# Side-chain swaps in a minibinder for a V-type ATPase F subunit

The binder covers a largely nonpolar surface on the F subunit of a vacuolar H+-transporting two-sector ATPase from Chromatiales. Strands, helices and proline-bearing loops all contribute to this site, along with several arginines. The binder has 91 residues and meets it with three helices.

Target sequence: MDRPAVTRPVVISDRLTAAGFRLAGLETAVATPEDVREQLRAALRGHRPILLTADLAEHLPPDELAGIIRRARPPLAVVPDVSGHGRSPDLAGRVHRALGVET

Starting binder: SIKGLAALFKWLMESFLHVYEQGLDHLPEAEVYLNVLKALYKAALKLKKKIEKEPDTDEAKKAKKEAKKFAKDMKKIVKKFEKIAEDVKNN

Structure prediction before any mutation:
């Protein structure tokens, strides 16, 4: 019994980051700066939630990316790649704020 | 390696928080964001199990403790967002 494809996220990333997410059991689509726009369009046609790594997101027109994020149909989130692009220096603080505990 | 698994786990947690924060900014679609958060949480549990299978070096003991804490925090955040998504659906 397979879950509907519309609810399963796809990670668009480079090959190294994709290997990490695949080890965790997530579906990935490997992209390059040269083809990420087409890979993203293909994922959008599938109506699946998208995780796009920050290193690849930098190669998209900012207004186009912002529009896709605002529309959220399907949702797209920009996440850091395994090499640290788009990194967050305050992971512990973000966890504490999400849980409503003091930092 | 244990170092690689620990780094990947932390990075998965970072990705999870990005999704959570964006979901709070897009509440009409909260149910879809919740499903993504649950998928990331399941992925974190798989990595935690891999970390738990590592030999008990001092480094591995640290990674196991940290993975347990992050998985616990992720579960709490999923439950918190689940209530938010339910409230959006009912209002």
């Amino acid at each position: 019994m397979d879950r509907p494809a519309v609810t399963r996220p796809v990670v668009i990333s480079d090959r190294l980051t994709a290997a990490g997410f695949r080890l965790a059991g997530l579906e990935t689509a490997v992209a390059t700066p040269e083809d990420v726009r087409e890979q993203l369009r293909a994922a959008l046609r599938g109506h699946r939630p998208i995780l796009l790594t920050a290193d690849l997101a930098e190669h998209l027109p900012p207004d186009e990316l912002a529009g896709i994020i605002r529309r959220a149909r399907p949702p797209l989130a920009v996440v850091p790649d395994v090499s640290g692009h788009g990194r967050s220096p305050d992971l512990a603080g973000r966890v504490h704020r999400a849980l409503g505990v003091e930092t | 390696s244990i170092k690689g698994l620990a780094a990947l786990f932390k990075w998965l947690m970072e990705s999870f928080l990005h999704v959570y924060e964006q979901g709070l900014d897009h509440l009409p679609e909260a149910e879809v964001y919740l499903n993504v958060l649950k998928a990331l949480y399941k992925a974190a549990l798989k990595l935690k199990k891999k970390i738990e299978k590592e030999p008990d070096t001092d480094e591995a003991k640290k990674a196991k403790k940290e993975a347990k804490k992050f998985a616990k925090d992720m579960k709490k955040i999923v439950k918190k967002f689940e209530k938010i998504a339910e409230d959006v659906k009912n209002n």

All structures and outcomes here are computed rather than measured, with binding predicted from a model's score for the interface. Each mutant is compared with its parent, the best design up to that point, and every swap is in the binder.

## W11L

W11L is superior by the score and is carried forward. On helix 1, leucine keeps tryptophan's contacts with target F21, P80, D81 and V82, but gives up target T17 and a hydrogen bond to the P80 backbone. Binder H18 also gains a hydrogen bond to target R94. The smaller nonpolar side chain may let the helix settle more comfortably.

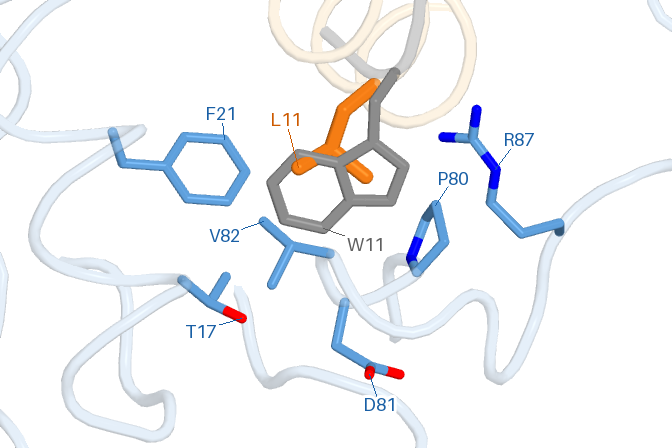
W11L beside target F21, P80, D81 and V82, with the old side chain gray, the new one orange and target residues blue. The close-ups each come from a single predicted structure, whose polar contacts are dashed; the text goes by what most predictions agree on, which may be fewer bonds.

## L47I

The score rates L47I superior, making it the new parent. Both side chains rest against target L23 and A24 from helix 2. Elsewhere, binder L12 gains target A24 and binder H26 regains target R70, so branching nearer the backbone may subtly improve the fit.

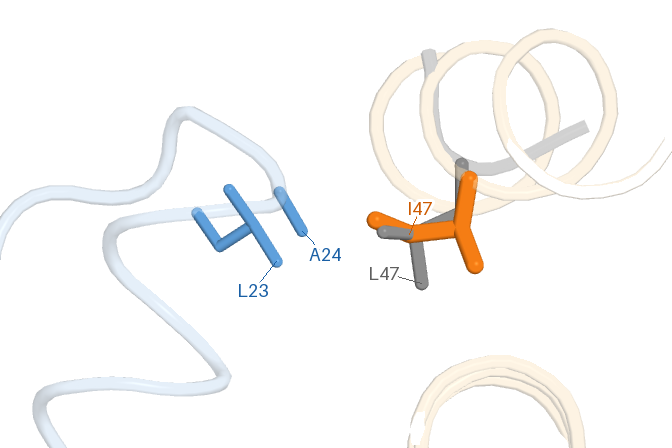
L47I with target L23 and A24.

## H18Y and I47W

Together, H18Y and I47W are inferior by the score, and the parent stays. Tyrosine keeps histidine's contacts with target V79, P80 and G86, but lies against target R94 without the hydrogen bond. Tryptophan still meets target L23 and A24, while binder L8 and K50 lose L23. Added bulk at either position could be responsible.

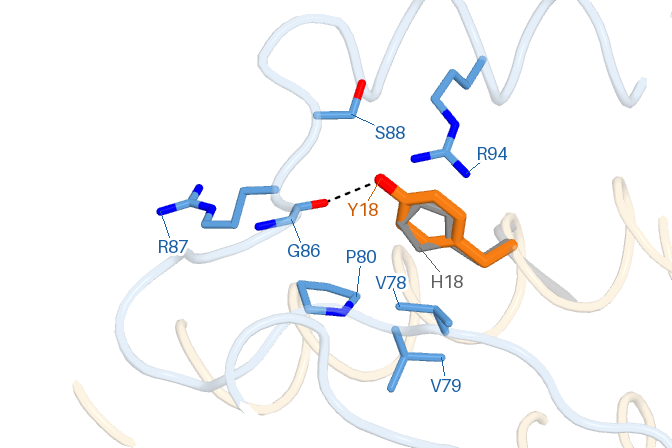
H18Y among target V79, P80, G86 and R94.

## Q22M and A39L

The mutant carrying Q22M and A39L is far inferior by the score and is dropped. On helix 1, glutamine touches target A77 and hydrogen-bonds to the L76 backbone, whereas methionine meets target I69. On helix 2, leucine keeps alanine's contact with target P9, but neighboring binder L40 loses target L51. Crowding there is plausible, though neither swap is isolated.

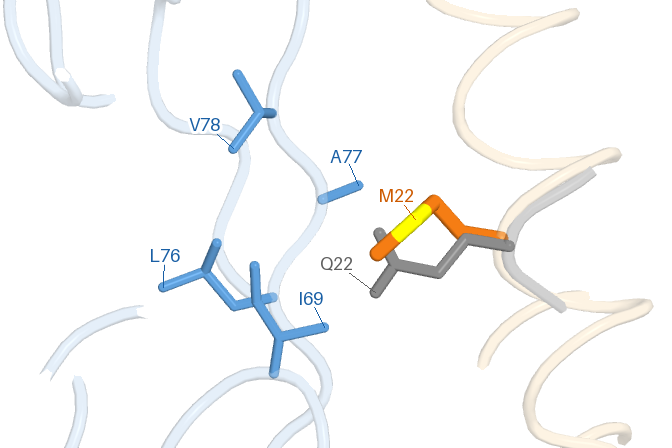
Q22M near target I69, L76 and A77.

## S15L

By the score, S15L is far inferior, so serine remains. This helix 1 position faces target strand residue V79, and leucine reaches target L51 as well. However, binder E14 loses its salt bridge to target R87, and binder L17 loses target L91. The larger side chain probably wedges the helix away from those partners.

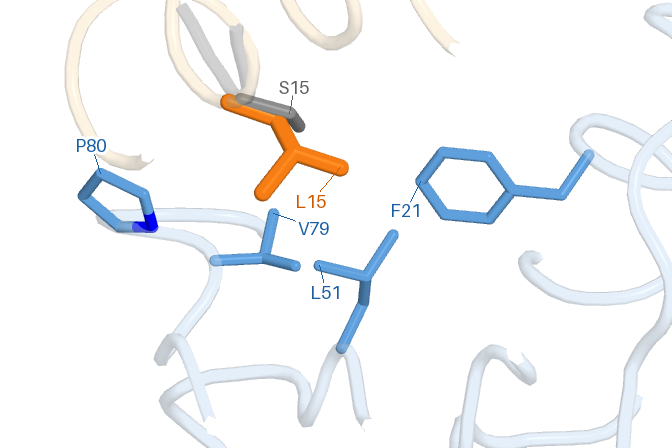
S15L facing target L51 and V79.

## L17R

L17R is inferior to the parent by the score and is not kept. Leucine on helix 1 nestles against target helix residues L91, R94 and V95, while arginine finds no lasting contact. A positive charge likely suits this nonpolar patch poorly, especially beside target R94.

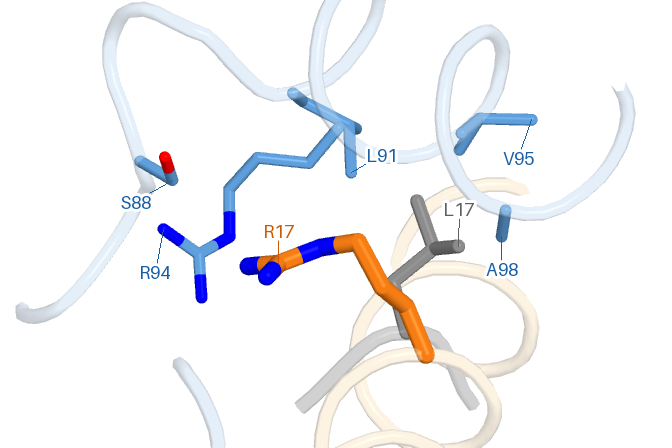
L17R alongside target L91, R94 and V95.

## Y33P

Y33P gives an inferior score, leaving the parent in place. The tyrosine ring on helix 2 lies against target P75, a contact that proline loses. Proline also lacks a backbone NH and may disturb the helix, so the cost need not come from the missing ring alone.

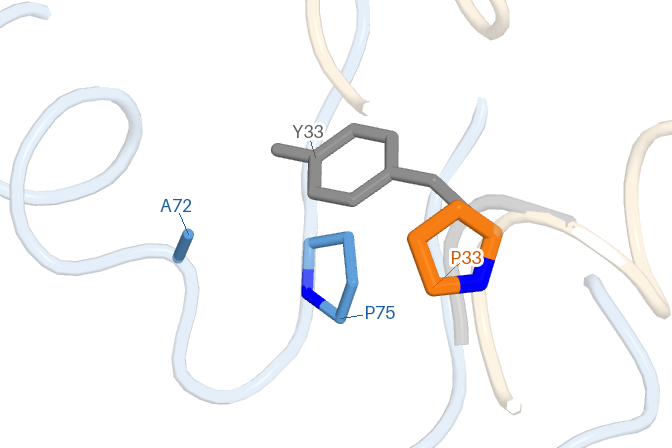
Y33P with target A72 and P75.

## A43K and K80T

Pairing A43K with K80T proves far inferior by the score, and neither is retained. Lysine on helix 2 keeps alanine's contacts with target A24 and L26 and adds a hydrogen bond to the G25 backbone, but nearby binder A39, L40 and K46 lose contacts. On helix 3, threonine forfeits lysine's hydrogen bond to the target A98 backbone. Crowding, the lost bond or both could explain the fall.

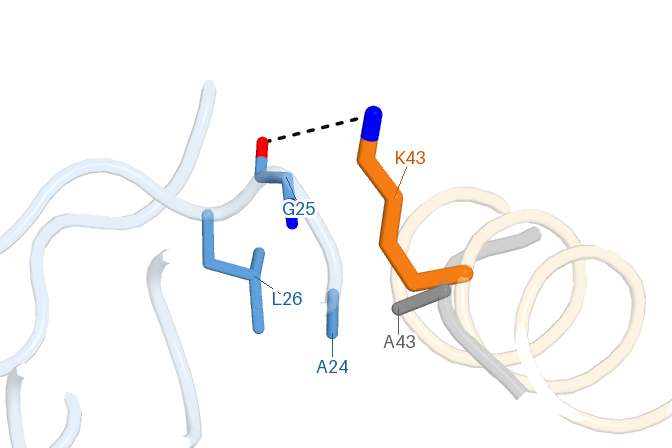
A43K beside target A24, G25 and L26.

## E14I and L17M

With E14I and L17M, the score is about level and the parent stands. Isoleucine keeps target P80 and L91 and gains S88, but loses the salt bridge to target R87. Methionine covers target L91, R94 and V95 just as leucine does. Both helix 1 positions seem to accept these nonpolar replacements, although opposing effects could cancel.

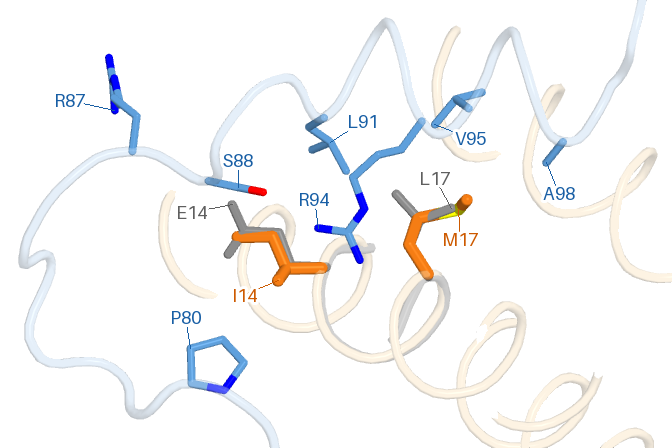
E14I and L17M with target P80, R87, L91, R94 and V95.

## E21R

E21R scores about the same as the parent and is not adopted. Reversing this helix 1 charge removes a salt bridge to target R94, and arginine has no steady partner. The bridge may contribute little, or be offset as binder K10 meets target L91 and binder Y20 hydrogen-bonds to the target A98 backbone.

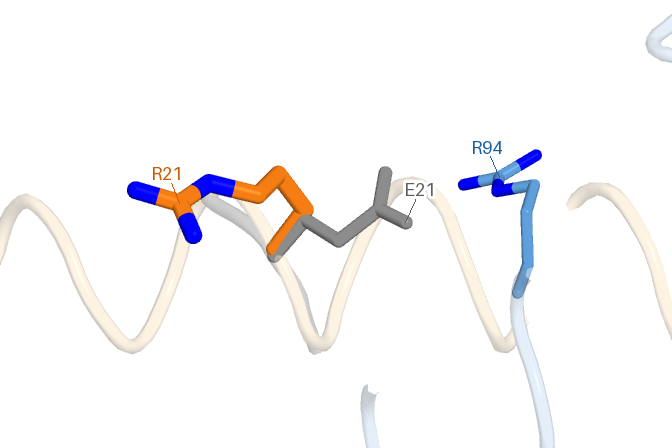
E21R near target R94.

## E29G

The score places E29G as inferior, so glutamate stays. This loop residue only grazes target A72 and R73, and glycine makes no stable contact. Those contacts explain little, but glycine may loosen the loop leading into helix 2.

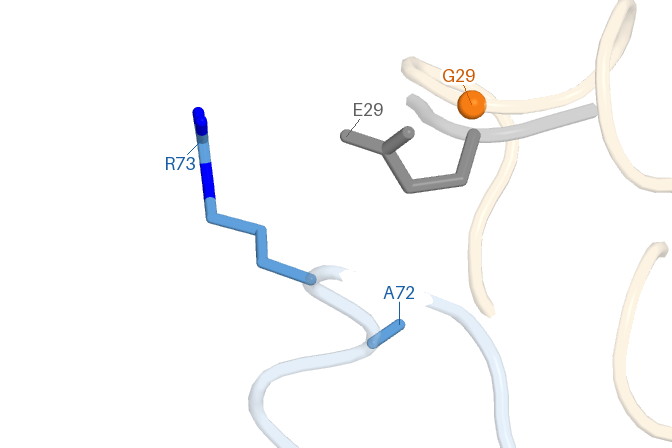
E29G with target A72 and R73.

## K80L

K80L is far inferior by the score and is set aside. Leucine touches target L99 but cannot replace lysine's hydrogen bond to the target A98 backbone. Binder M13 and L17 also lose contacts with that target helix. Lysine may anchor the helix end through an exposed carbonyl, which would also fit the mutant containing K80T.

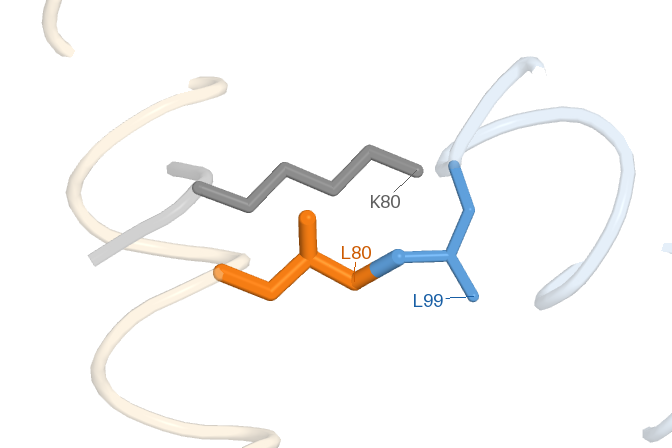
K80L beside target L99, with the old binder laid onto the new pose.

## L12F and Q22H

Combining L12F and Q22H yields a far inferior score, and the parent is unchanged. On helix 1, phenylalanine meets target F21 and A24 as leucine does, while binder L8 loses target L23. Histidine keeps target A77 but lacks the hydrogen bond to the L76 backbone. Either ring might fit poorly, and their effects cannot be separated.

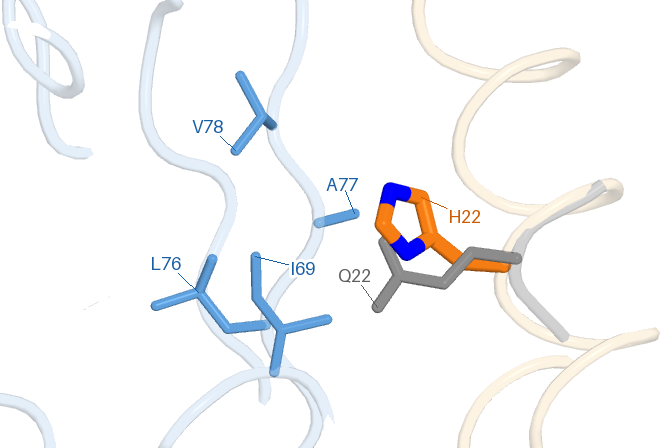
Q22H next to target L76 and A77.

## L8H

L8H comes out inferior by the score and is discarded. Early in helix 1, leucine covers target G20 and L23, whereas histidine reaches only G20. A polar ring is probably a poorer match for this nonpolar helix face.

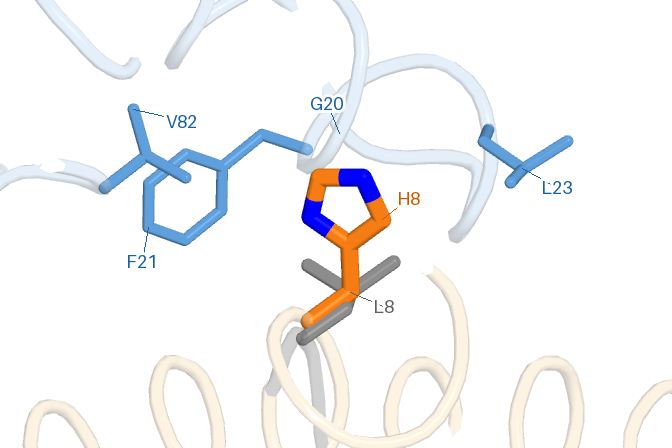
L8H against target G20 and L23.

## H18I and N35Q

H18I with N35Q is superior by the score, and both are carried forward. Isoleucine on helix 1 gives up hydrogen bonds to target R94 and the G86 backbone, only brushing target A77 through P80 and R94. On helix 2, glutamine skims target T7, where asparagine has no steady contact. The contacts do not explain the gain, and neither swap can be credited alone.

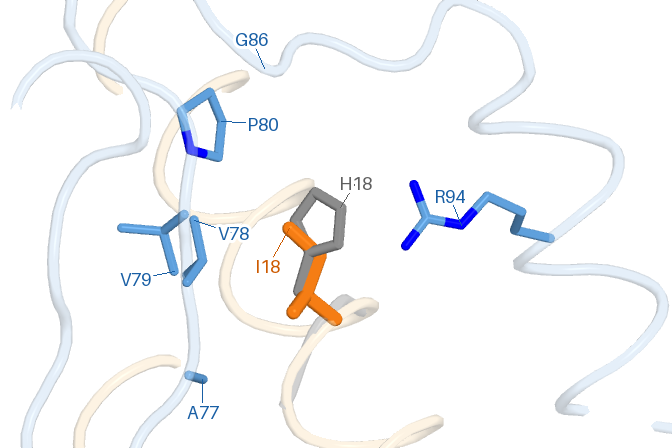
H18I among target V79, P80, G86 and R94.

## M13V

M13V leaves the score essentially unchanged, and methionine stays. The helix 1 contact moves from target V95 to L91, while binder E14 gains a hydrogen bond to the target S88 backbone. One nonpolar contact appears to substitute for another.

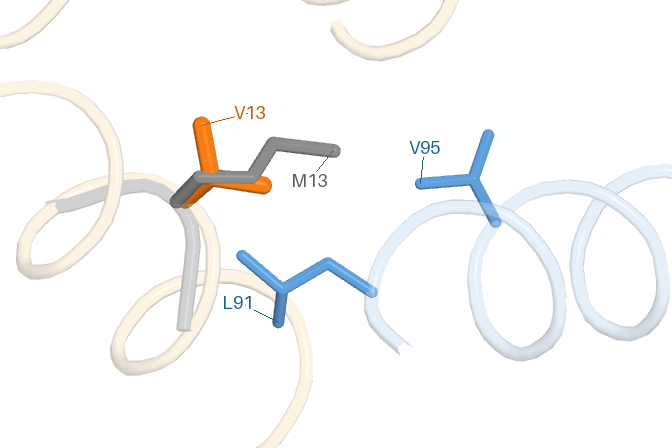
M13V with target L91 and V95.

## Q22D

Q22D is roughly on a par with the parent by the score and is not taken up. The shorter aspartate loses the hydrogen bond to the target L76 backbone and scarcely reaches L76 or A77. That bond seems dispensable in this parent, suggesting that its loss alone does not explain the mutants containing Q22M or Q22H.

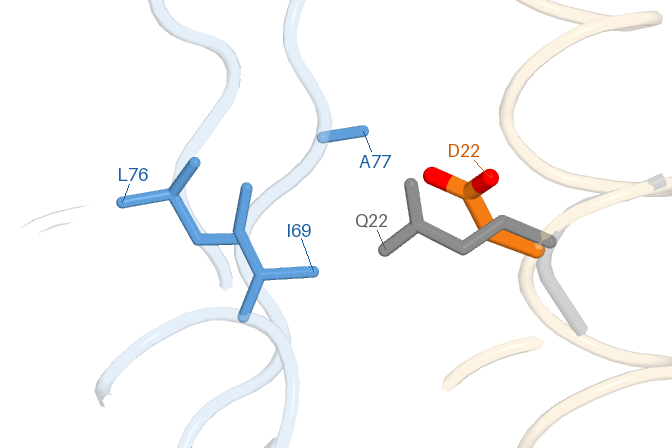
Q22D near target I69, L76 and A77.

## W11L, H18I, N35Q and L47I together

The best design overall carries these four swaps. It is far superior to the start by the score, and its interface is predicted with confidence.

Final binder: SIKGLAALFKLLMESFLIVYEQGLDHLPEAEVYLQVLKALYKAALKIKKKIEKEPDTDEAKKAKKEAKKFAKDMKKIVKKFEKIAEDVKNN

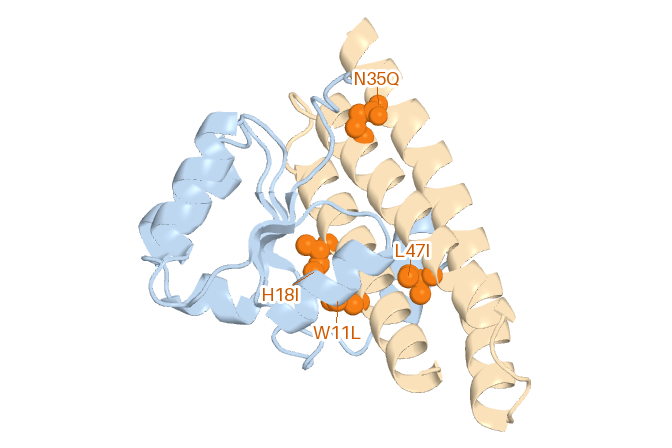
The whole final complex, with the target pale blue, the binder pale orange and side chains that differ from the start as orange spheres.

The predictions favor moderately sized nonpolar side chains across this surface: binder L8 and I47 against target L23, binder L11 by target F21 and P80, and binder L17 against target V95. They also favor a small S15 facing target V79, Y33 against target P75, E29 in the binder loop, and K80 hydrogen-bonded to the target A98 backbone. Binder I18 and Q35 are supported only as a pair.

Binder positions 13, 14, 21 and 22 appear to allow some variation, even at the cost of a salt bridge or hydrogen bond. The predictions argue against bulk at 15, leucine at 80, positive charge at 17, histidine at 8, glycine at 29 and proline at 33. Larger side chains at 12, 39, 43 and 47 also warrant caution, though that evidence comes only from paired swaps.